A binder to this site on a toxin from Sphingomonadales faced a mixed chemical problem. Basic and acidic side chains lay close together on helices, so a group that complemented one charge risked repelling its neighbour, and nonpolar residues from helix and strand shared the same surface.

The target sequence, which may represent one domain of the toxin, was: MRLELSRKAKADLDDIRDYSVQRFGEARAILYLDPIEQAFRRILQFPESGASRSDLSTELRSISVGRHRLYYRVYAERVRIVRILHHAMEIERHL

The starting binder was an antibody Fv with the sequence: VH: QVQLVQSGAEVKKPGASVKVSCKASGYLFVFELINWMRQAPGQGLEWMGWIPPLIRLTTYADKFQGRVTFTLDTSISTAYMELSRLRSDDTAVYYCAREVKVLDNDPFDYWGQGTLVTVSS VL: DVVMTQSPLSLPVTLGQPASISCRSSQSLLFDGRFDALHWYLQKPGQSPQLLIYLVSNRASGVPDRFSGSGSGTDFTLKISRVEAEDVGVYYCMQSVEYPATFGQGTKLEIK

This is the structural model for those sequences.
Amino acid sequence: MRLELSRKAKADLDDIRDYSVQRFGEARAILYLDPIEQAFRRILQFPESGASRSDLSTELRSISVGRHRLYYRVYAERVRIVRILHHAMEIERHL
Amino acid sequence: QVQLVQSGAEVKKPGASVKVSCKASGYLFVFELINWMRQAPGQGLEWMGWIPPLIRLTTYADKFQGRVTFTLDTSISTAYMELSRLRSDDTAVYYCAREVKVLDNDPFDYWGQGTLVTVSS
Amino acid sequence: DVVMTQSPLSLPVTLGQPASISCRSSQSLLFDGRFDALHWYLQKPGQSPQLLIYLVSNRASGVPDRFSGSGSGTDFTLKISRVEAEDVGVYYCMQSVEYPATFGQGTKLEIK
Repeated sequence: MRLELSRKAKADLDDIRDYSVQRFGEARAILYLDPIEQAFRRILQFPESGASRSDLSTELRSISVGRHRLYYRVYAERVRIVRILHHAMEIERHL
Repeated sequence: QVQLVQSGAEVKKPGASVKVSCKASGYLFVFELINWMRQAPGQGLEWMGWIPPLIRLTTYADKFQGRVTFTLDTSISTAYMELSRLRSDDTAVYYCAREVKVLDNDPFDYWGQGTLVTVSS
Repeated sequence: DVVMTQSPLSLPVTLGQPASISCRSSQSLLFDGRFDALHWYLQKPGQSPQLLIYLVSNRASGVPDRFSGSGSGTDFTLKISRVEAEDVGVYYCMQSVEYPATFGQGTKLEIK
């Protein structure tokens, strides 16, 4: 089982990384990004642990990480991260 | 001035591994992703994947999955690519390139000078 | 994977004459309904590739205005209005609409 990012999820992660460095500096940014990295590991280990969001899209799942929510899908040999959105954002508009 | 300086040429036997370094200067290393490409002799360019600073998440093209490893050492602004179980068709020039943010689809604006890896029996 | 097809693969040009390179993709490069994710690189002899044009038509810093790009969807063109000696090299198109990023086969431009 391996993890991949959609192009949009990669852009979301880039924005979070840039914000963290600008706000906290390089050394502290690692601490603020670590929960996201740990969430990726958790999803790989327990792919079906996230809440089902089939109300939004087929096979979509989500998991909370700090002020963000990871949206992902599980496939036979991979997990695809679809988006990484701030939890106040309206998900249907950003899918 | 932005610069990516790669390690020198390597000659390897089939089955060995190679590790290429890419040292960045002239920008804040932690802001920009490093992409890796290769170019076999007389052939076109092939994307191998990318690695972001500050988070241990890498993306490899499926063709290289299981044989390639990207790493970073942010303290010396250096990216590394290690390719294992080398075959003769891995003979190529390997490039690192900086990804620049334009929109959601970032081009590679600066490239290293390339590292020739020759795999021969 | 998105297949990128360039033509011609070899382009001999008389100095001062125009040149045109075609790039076709196996699927639309329109990203998120907003823009076409197509880029052009020039690899001069003995050098690494350099960014020439990004997002179809935007010239990278320091690129002369004799270079222009156009196209949409699956069909794209790079034009050089008057070829100079320094333009010799191999031109590549690249798509970044999805992973893996893929390049065309290259077009070798030579002065004849």

Binder residues are marked HC (heavy chain) or LC (light chain), and numbering is sequential along each chain. All structures and changes in binding were computed from modelled interfaces, and none was measured. Each variant was compared with the parent sequence, meaning the best design up to that point.

## Trial 1: HC L57E

HC L57E, in CDR-H2, was predicted to be severely damaging. The leucine had packed against target L3, L5 and F40, a nonpolar patch where strand met helix. The glutamate variant could not be placed on the target with confidence, probably because a carboxylate would give up water there without finding a compensating partner. The parent sequence was kept.

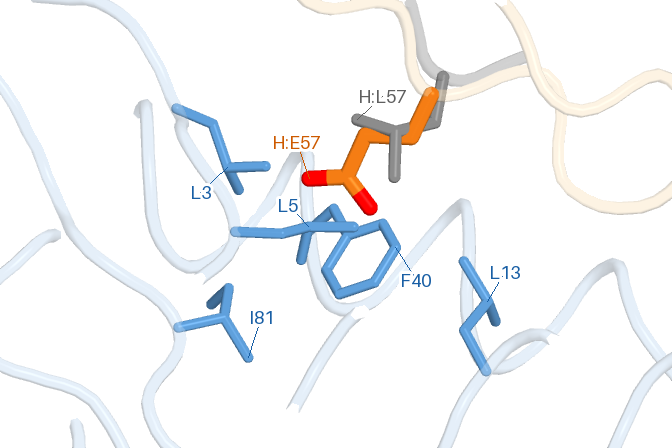
HC L57E is laid onto the parent pose near target L3, L5 and F40, with the old side chain in gray, the new one in orange and target residues in blue. Only one of the repeated predictions is pictured each time, with dashes for its possible hydrogen bonds; some don't hold up in repeat predictions, and the text doesn't count them.

## Trial 2: HC E99W, LC V97E and LC Y99E

Combining HC E99W in CDR-H3 with LC V97E and LC Y99E in CDR-L3 was expected to reduce affinity greatly. In the parent sequence, HC E99 formed a salt bridge with target K10, although it also lay near the like charge of target D14. LC Y99 packed against target R7, which LC V97 only grazed. No reliable pose emerged for the variant. Loss of the salt bridge and of the aromatic packing were both plausible causes, but their effects could not be separated, and none of the mutations was retained.

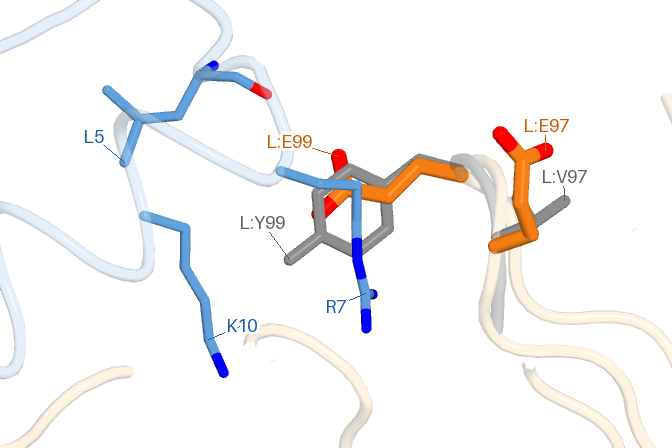
LC Y99E and LC V97E are overlaid on the parent pose beside target L5, R7 and K10.

## Trial 3: HC L57D

Aspartate in CDR-H2, introduced by HC L57D, was predicted to be highly damaging. It replaced the leucine that had covered target L3, L5 and F40, and the binding mode again became uncertain. Acidic side chains of different length had now fared similarly, suggesting that the difficulty was the exchange of hydrocarbon for charge at this patch. Leucine stayed.

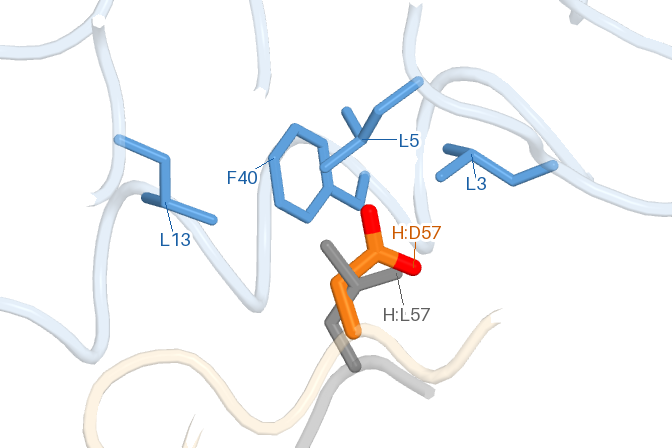
HC L57D is superimposed on the parent pose with target L3, L5, L13 and F40.

## Trial 4: HC V30M, HC K101D and LC D32T

A large reduction in affinity was expected from HC V30M, HC K101D and LC D32T together. HC V30 in CDR-H1 had made only marginal contact with target E26. HC K101 in CDR-H3, however, had lain against target D14 and D18 and formed a salt bridge with the latter, while LC D32 in CDR-L1 had paired with target K8. The variant gave no dependable structure of the complex. Placing an aspartate opposite acidic residues while removing a lysine's partner probably spoiled the charge match, although no single mutation could be blamed. The set was discarded.

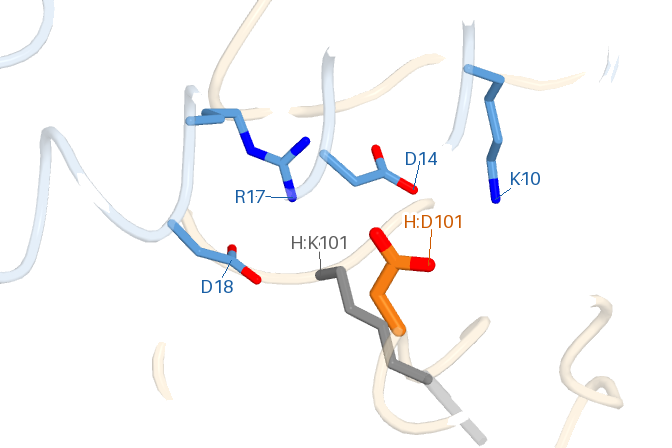
HC K101D is shown on the parent pose with target K10, D14, R17 and D18.

## Trial 5: HC D106Y

The CDR-H3 mutation HC D106Y was predicted to be tolerated, with essentially no change in affinity. The aspartate had formed a salt bridge with target K10 while sitting close to target D14. Tyrosine instead packed against target A11, and LC Y99 gained contact with target S6. The new packing and the relief of repulsion may have offset the lost ion pair. With no clear gain, the parent sequence stood.

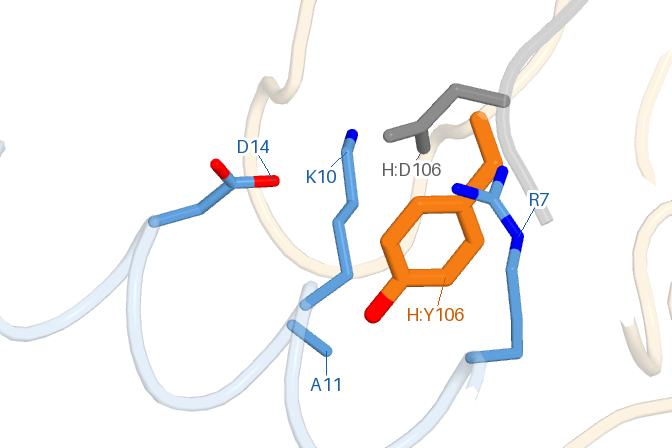
HC D106Y is shown with target R7, K10, A11 and D14.

## Trial 6: HC P52F

HC P52F, in CDR-H2, was expected to enhance affinity greatly. Proline had made no consistent contact with the target, whereas phenylalanine reached target L13 and R17. An aromatic ring suits both a leucine and the long side chain of an arginine, and it probably filled space that proline had left unused. HC E32 also gained a salt bridge with target R17. The variant became the parent sequence.

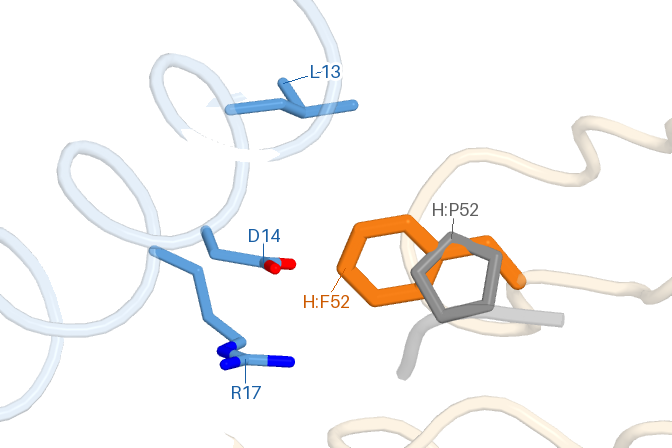
HC P52F is shown beside target L13, D14 and R17.

## Trial 7: LC A101D

In CDR-L3, LC A101D was predicted to be advantageous. The alanine had lacked a steady partner, and the aspartate formed a salt bridge with target R7, which the light chain already contacted. Some packing was lost elsewhere, between target R17 and both HC F31 and HC L54, and between target L13 and HC I55. The added charge pairing apparently outweighed these losses, and the mutation was carried forward.

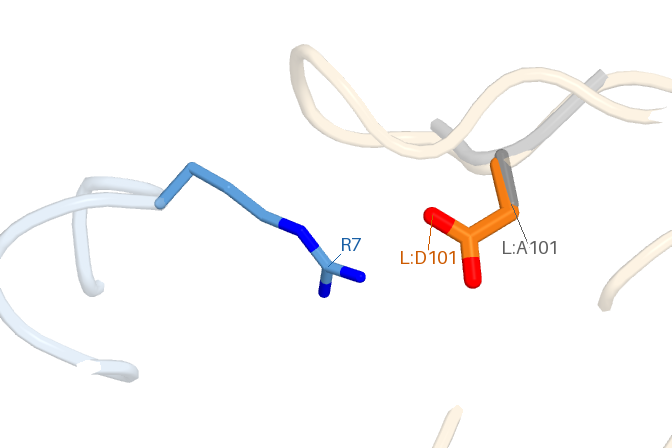
LC A101D is shown with target R7.

## Trial 8: HC N105P, LC Y99R and LC D101P

The combination of HC N105P, LC Y99R and LC D101P was predicted to be severely damaging. All three positions had bordered target R7. HC N105 in CDR-H3 had brushed it, LC D101 had formed the salt bridge, and LC Y99 had hydrogen-bonded to it while packing against both it and target K10. The variant's pose was too uncertain to assign contacts. Removing an acid and adding an arginine probably made this region inhospitable to target R7, and the prolines may also have distorted the loops. The parent sequence was unchanged.

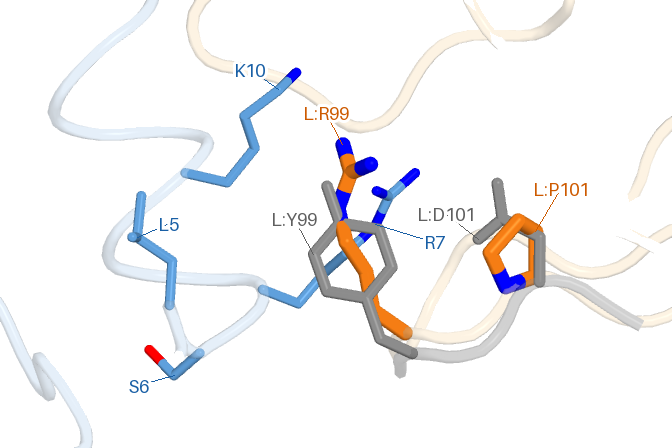
LC Y99R and LC D101P are laid onto the parent pose near target S6, R7 and K10.

## Trial 9: HC L54W

Enlarging a CDR-H2 side chain through HC L54W was expected to reduce affinity sharply. Leucine had rested against target I30 and L33, while tryptophan contacted target R17 and L33. The surrounding contacts shifted as well. HC F31 gained target R17 and I30, HC I55 exchanged target L33 for F40, and HC W50 lost its packing against target K10. These mixed changes did not by themselves explain so large a penalty, but they suggested that the bulky indole disturbed the fit of its neighbours. Leucine was retained.

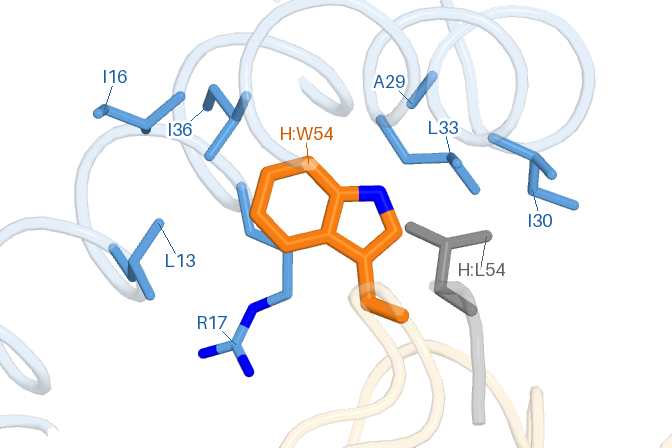
HC L54W is shown among target residues including R17, A29, I30 and L33.

## Trial 10: HC K101H, HC D106Y and LC V97W

Together, HC K101H, HC D106Y and LC V97W were predicted to be damaging. HC H101 still packed against target D14, but the lysine's salt bridges with target D15 and D18 gave way to a hydrogen bond with D18. HC Y106 gave up the salt bridge with target K10, packed against target R7 and A11, and hydrogen-bonded to the A11 backbone. LC W97, like the valine, scarcely reached target R7. Elsewhere, CDR-H2 gained some packing and LC Y99 lost contact with target K10.

Because HC D106Y alone had been tolerated in an earlier parent sequence, weaker charge pairing at HC position 101 was a plausible cause, although it was not isolated. The variant was not adopted.

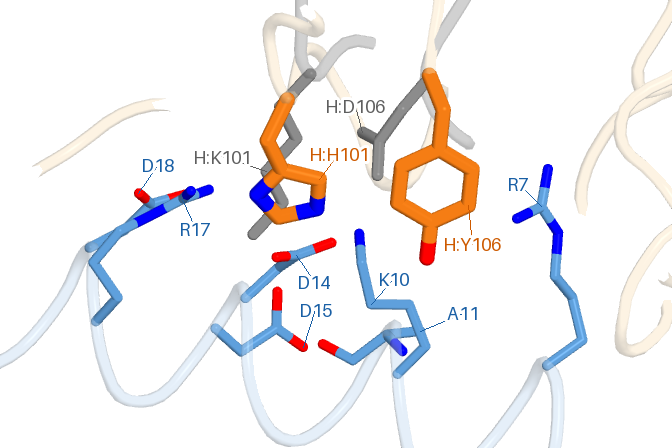
HC K101H and HC D106Y are shown with target R7, K10, A11, D14, D15 and D18.

## Trial 11: HC I55T

Affinity was expected to fall steeply with HC I55T in CDR-H2. Isoleucine had packed against target L33 and E37, and threonine kept only the contact with E37. The smaller, more polar side chain probably left target L33 less well covered, and a new contact between HC F31 and target A29 did not appear to compensate. The parent sequence kept its isoleucine.

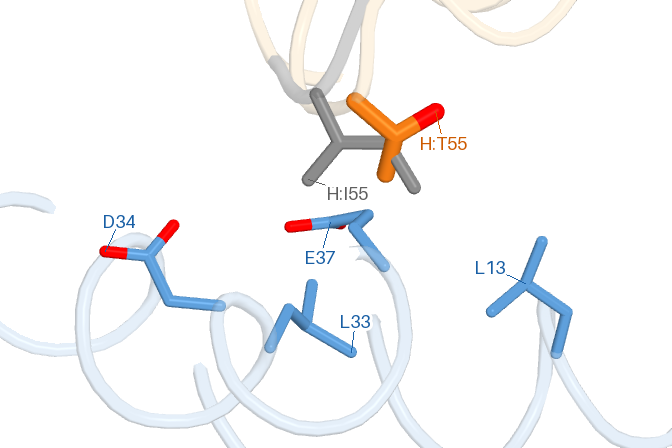
HC I55T is shown near target L13, L33, D34 and E37.

## Trial 12: HC F31G, HC L33D and HC D106T

HC F31G and HC L33D in CDR-H1, with HC D106T in CDR-H3, were expected to enhance affinity. HC G31 lost the ring's packing against target V21 and E26 but preserved the backbone hydrogen bond to target R17. Where HC L33 had simply packed against target K10, aspartate formed salt bridges with target K10 and R17, despite lying near target D14. HC T106 lost both the salt bridge with target K10 and the repulsion from target D14, and hydrogen-bonded to target R7. In addition, HC V30 replaced HC L28 against target E26, and HC L54 gained target R17 and A29.

The acid may have been better placed at HC position 33 than at 106, but the gain could be assigned only to the whole set. All three mutations entered the parent sequence.

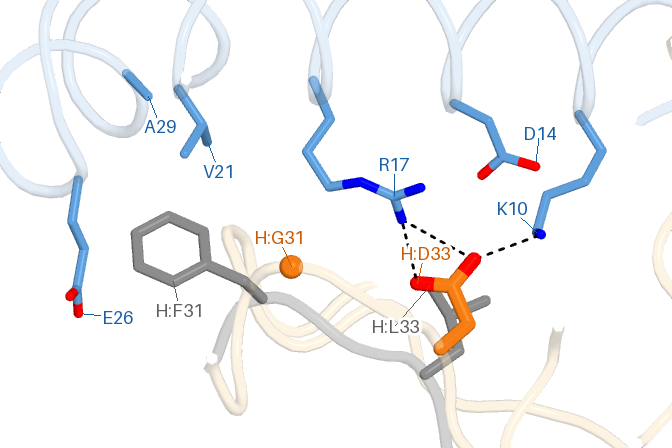
HC F31G and HC L33D are shown with target K10, D14, R17, V21 and E26.

## Trial 13: HC G31Q

Restoring a side chain in CDR-H1 with HC G31Q was predicted to be neutral. Glutamine made the same backbone hydrogen bond to target R17 as glycine and added no other contact. That bond had also been present with phenylalanine, consistent with a position that contributed mainly through its main chain. Glycine was kept.

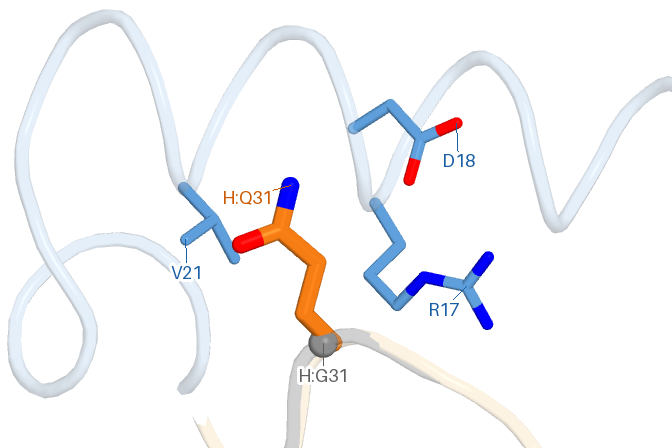
HC G31Q is shown beside target R17, D18 and V21.

## Trial 14: LC F35Y

LC F35Y, in CDR-L1, was expected to leave affinity about the same. Neither ring made steady contact with the target, so the added hydroxyl had no evident partner there. The salt bridge between HC K101 and target D18 was absent from this model, without an apparent net cost. The mutation was not carried forward.

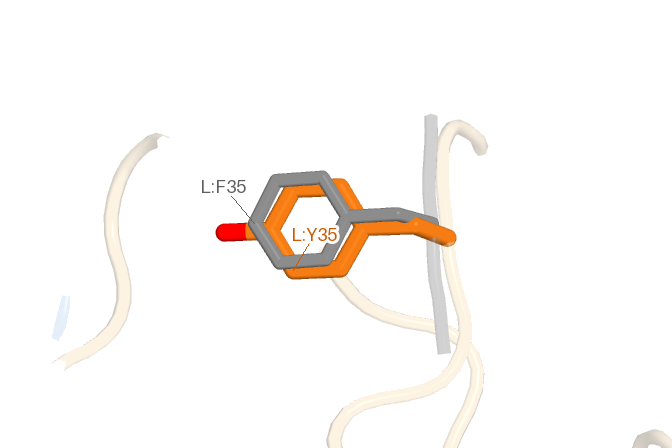
LC F35Y is shown with no target residue close enough to be drawn.

## Trial 15: HC G31D, HC D104I and LC S96D

The set comprising HC G31D, HC D104I and LC S96D was predicted to be highly damaging. HC D31 maintained the backbone hydrogen bond to target R17. In CDR-H3, HC I104 removed a like charge near target D15 but lost most of the packing against target A11. In CDR-L3, LC D96 kept its backbone hydrogen bond to target R7 and added packing and a salt bridge with it. These contacts did not account for the large loss, although desolvation of the new acids or a change in loop conformation may have contributed. The parent sequence was retained.

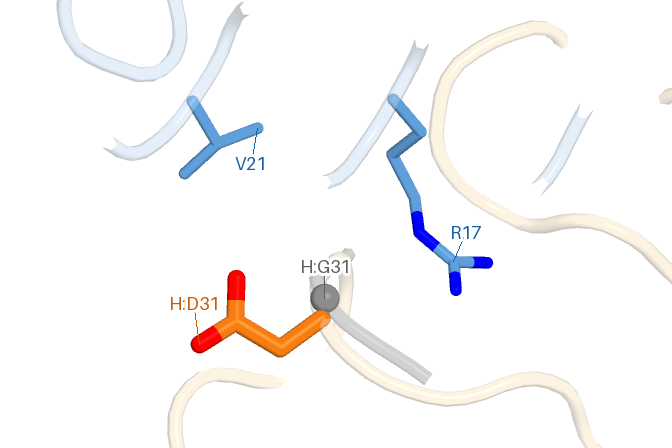
HC G31D is shown with target R17 and V21.

## The resulting design

The best design overall was that of trial 12, which differed from the start by HC F31G, HC L33D, HC P52F, HC D106T and LC A101D. It had a confidently modelled interface and was expected to have much higher affinity than the starting Fv.

Its sequence was: VH: QVQLVQSGAEVKKPGASVKVSCKASGYLFVGEDINWMRQAPGQGLEWMGWIFPLIRLTTYADKFQGRVTFTLDTSISTAYMELSRLRSDDTAVYYCAREVKVLDNTPFDYWGQGTLVTVSS VL: DVVMTQSPLSLPVTLGQPASISCRSSQSLLFDGRFDALHWYLQKPGQSPQLLIYLVSNRASGVPDRFSGSGSGTDFTLKISRVEAEDVGVYYCMQSVEYPDTFGQGTKLEIK

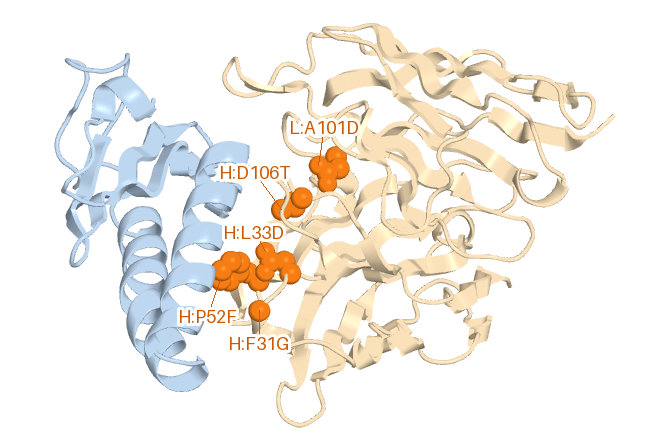
The whole final complex is shown with the target in pale blue, the binder in pale orange and the side chains that differ from the start as orange spheres.

## What the predictions favored

On the nonpolar part of the site, the predictions favored a closely fitted, hydrophobic CDR-H2. This meant an aromatic ring at HC 52 against target L13, R17 and L33, leucine at HC 54 against target A29, I30 and L33, isoleucine at HC 55 against target L33 and E37, and leucine at HC 57 against target L5 and F40. Each of these preferences was supported by single mutations.

On the charged part, they favored a local match of charges. Target R7 was met by an acid at LC 101, the only charge pairing added by a single mutation at the paired position, together with LC Y99, LC F31, HC T106 and a backbone hydrogen bond from LC S96. HC D33 and HC E99 paired with target K10, HC D33 also with target R17, LC D32 with target K8, and the basic HC K101 with target D15 and D18. Support for these latter pairs came from modelled contacts and combined mutations and was less direct. HC 31, HC 106 and LC 35 allowed some variation.

The predictions disfavored an acid at HC 57, the bulk of tryptophan at HC 54 and the smaller, polar threonine at HC 55. They also disfavored combinations that stripped partners from target R7, K8 or K10 without replacing them, or that removed the positive charge facing target D15 and D18.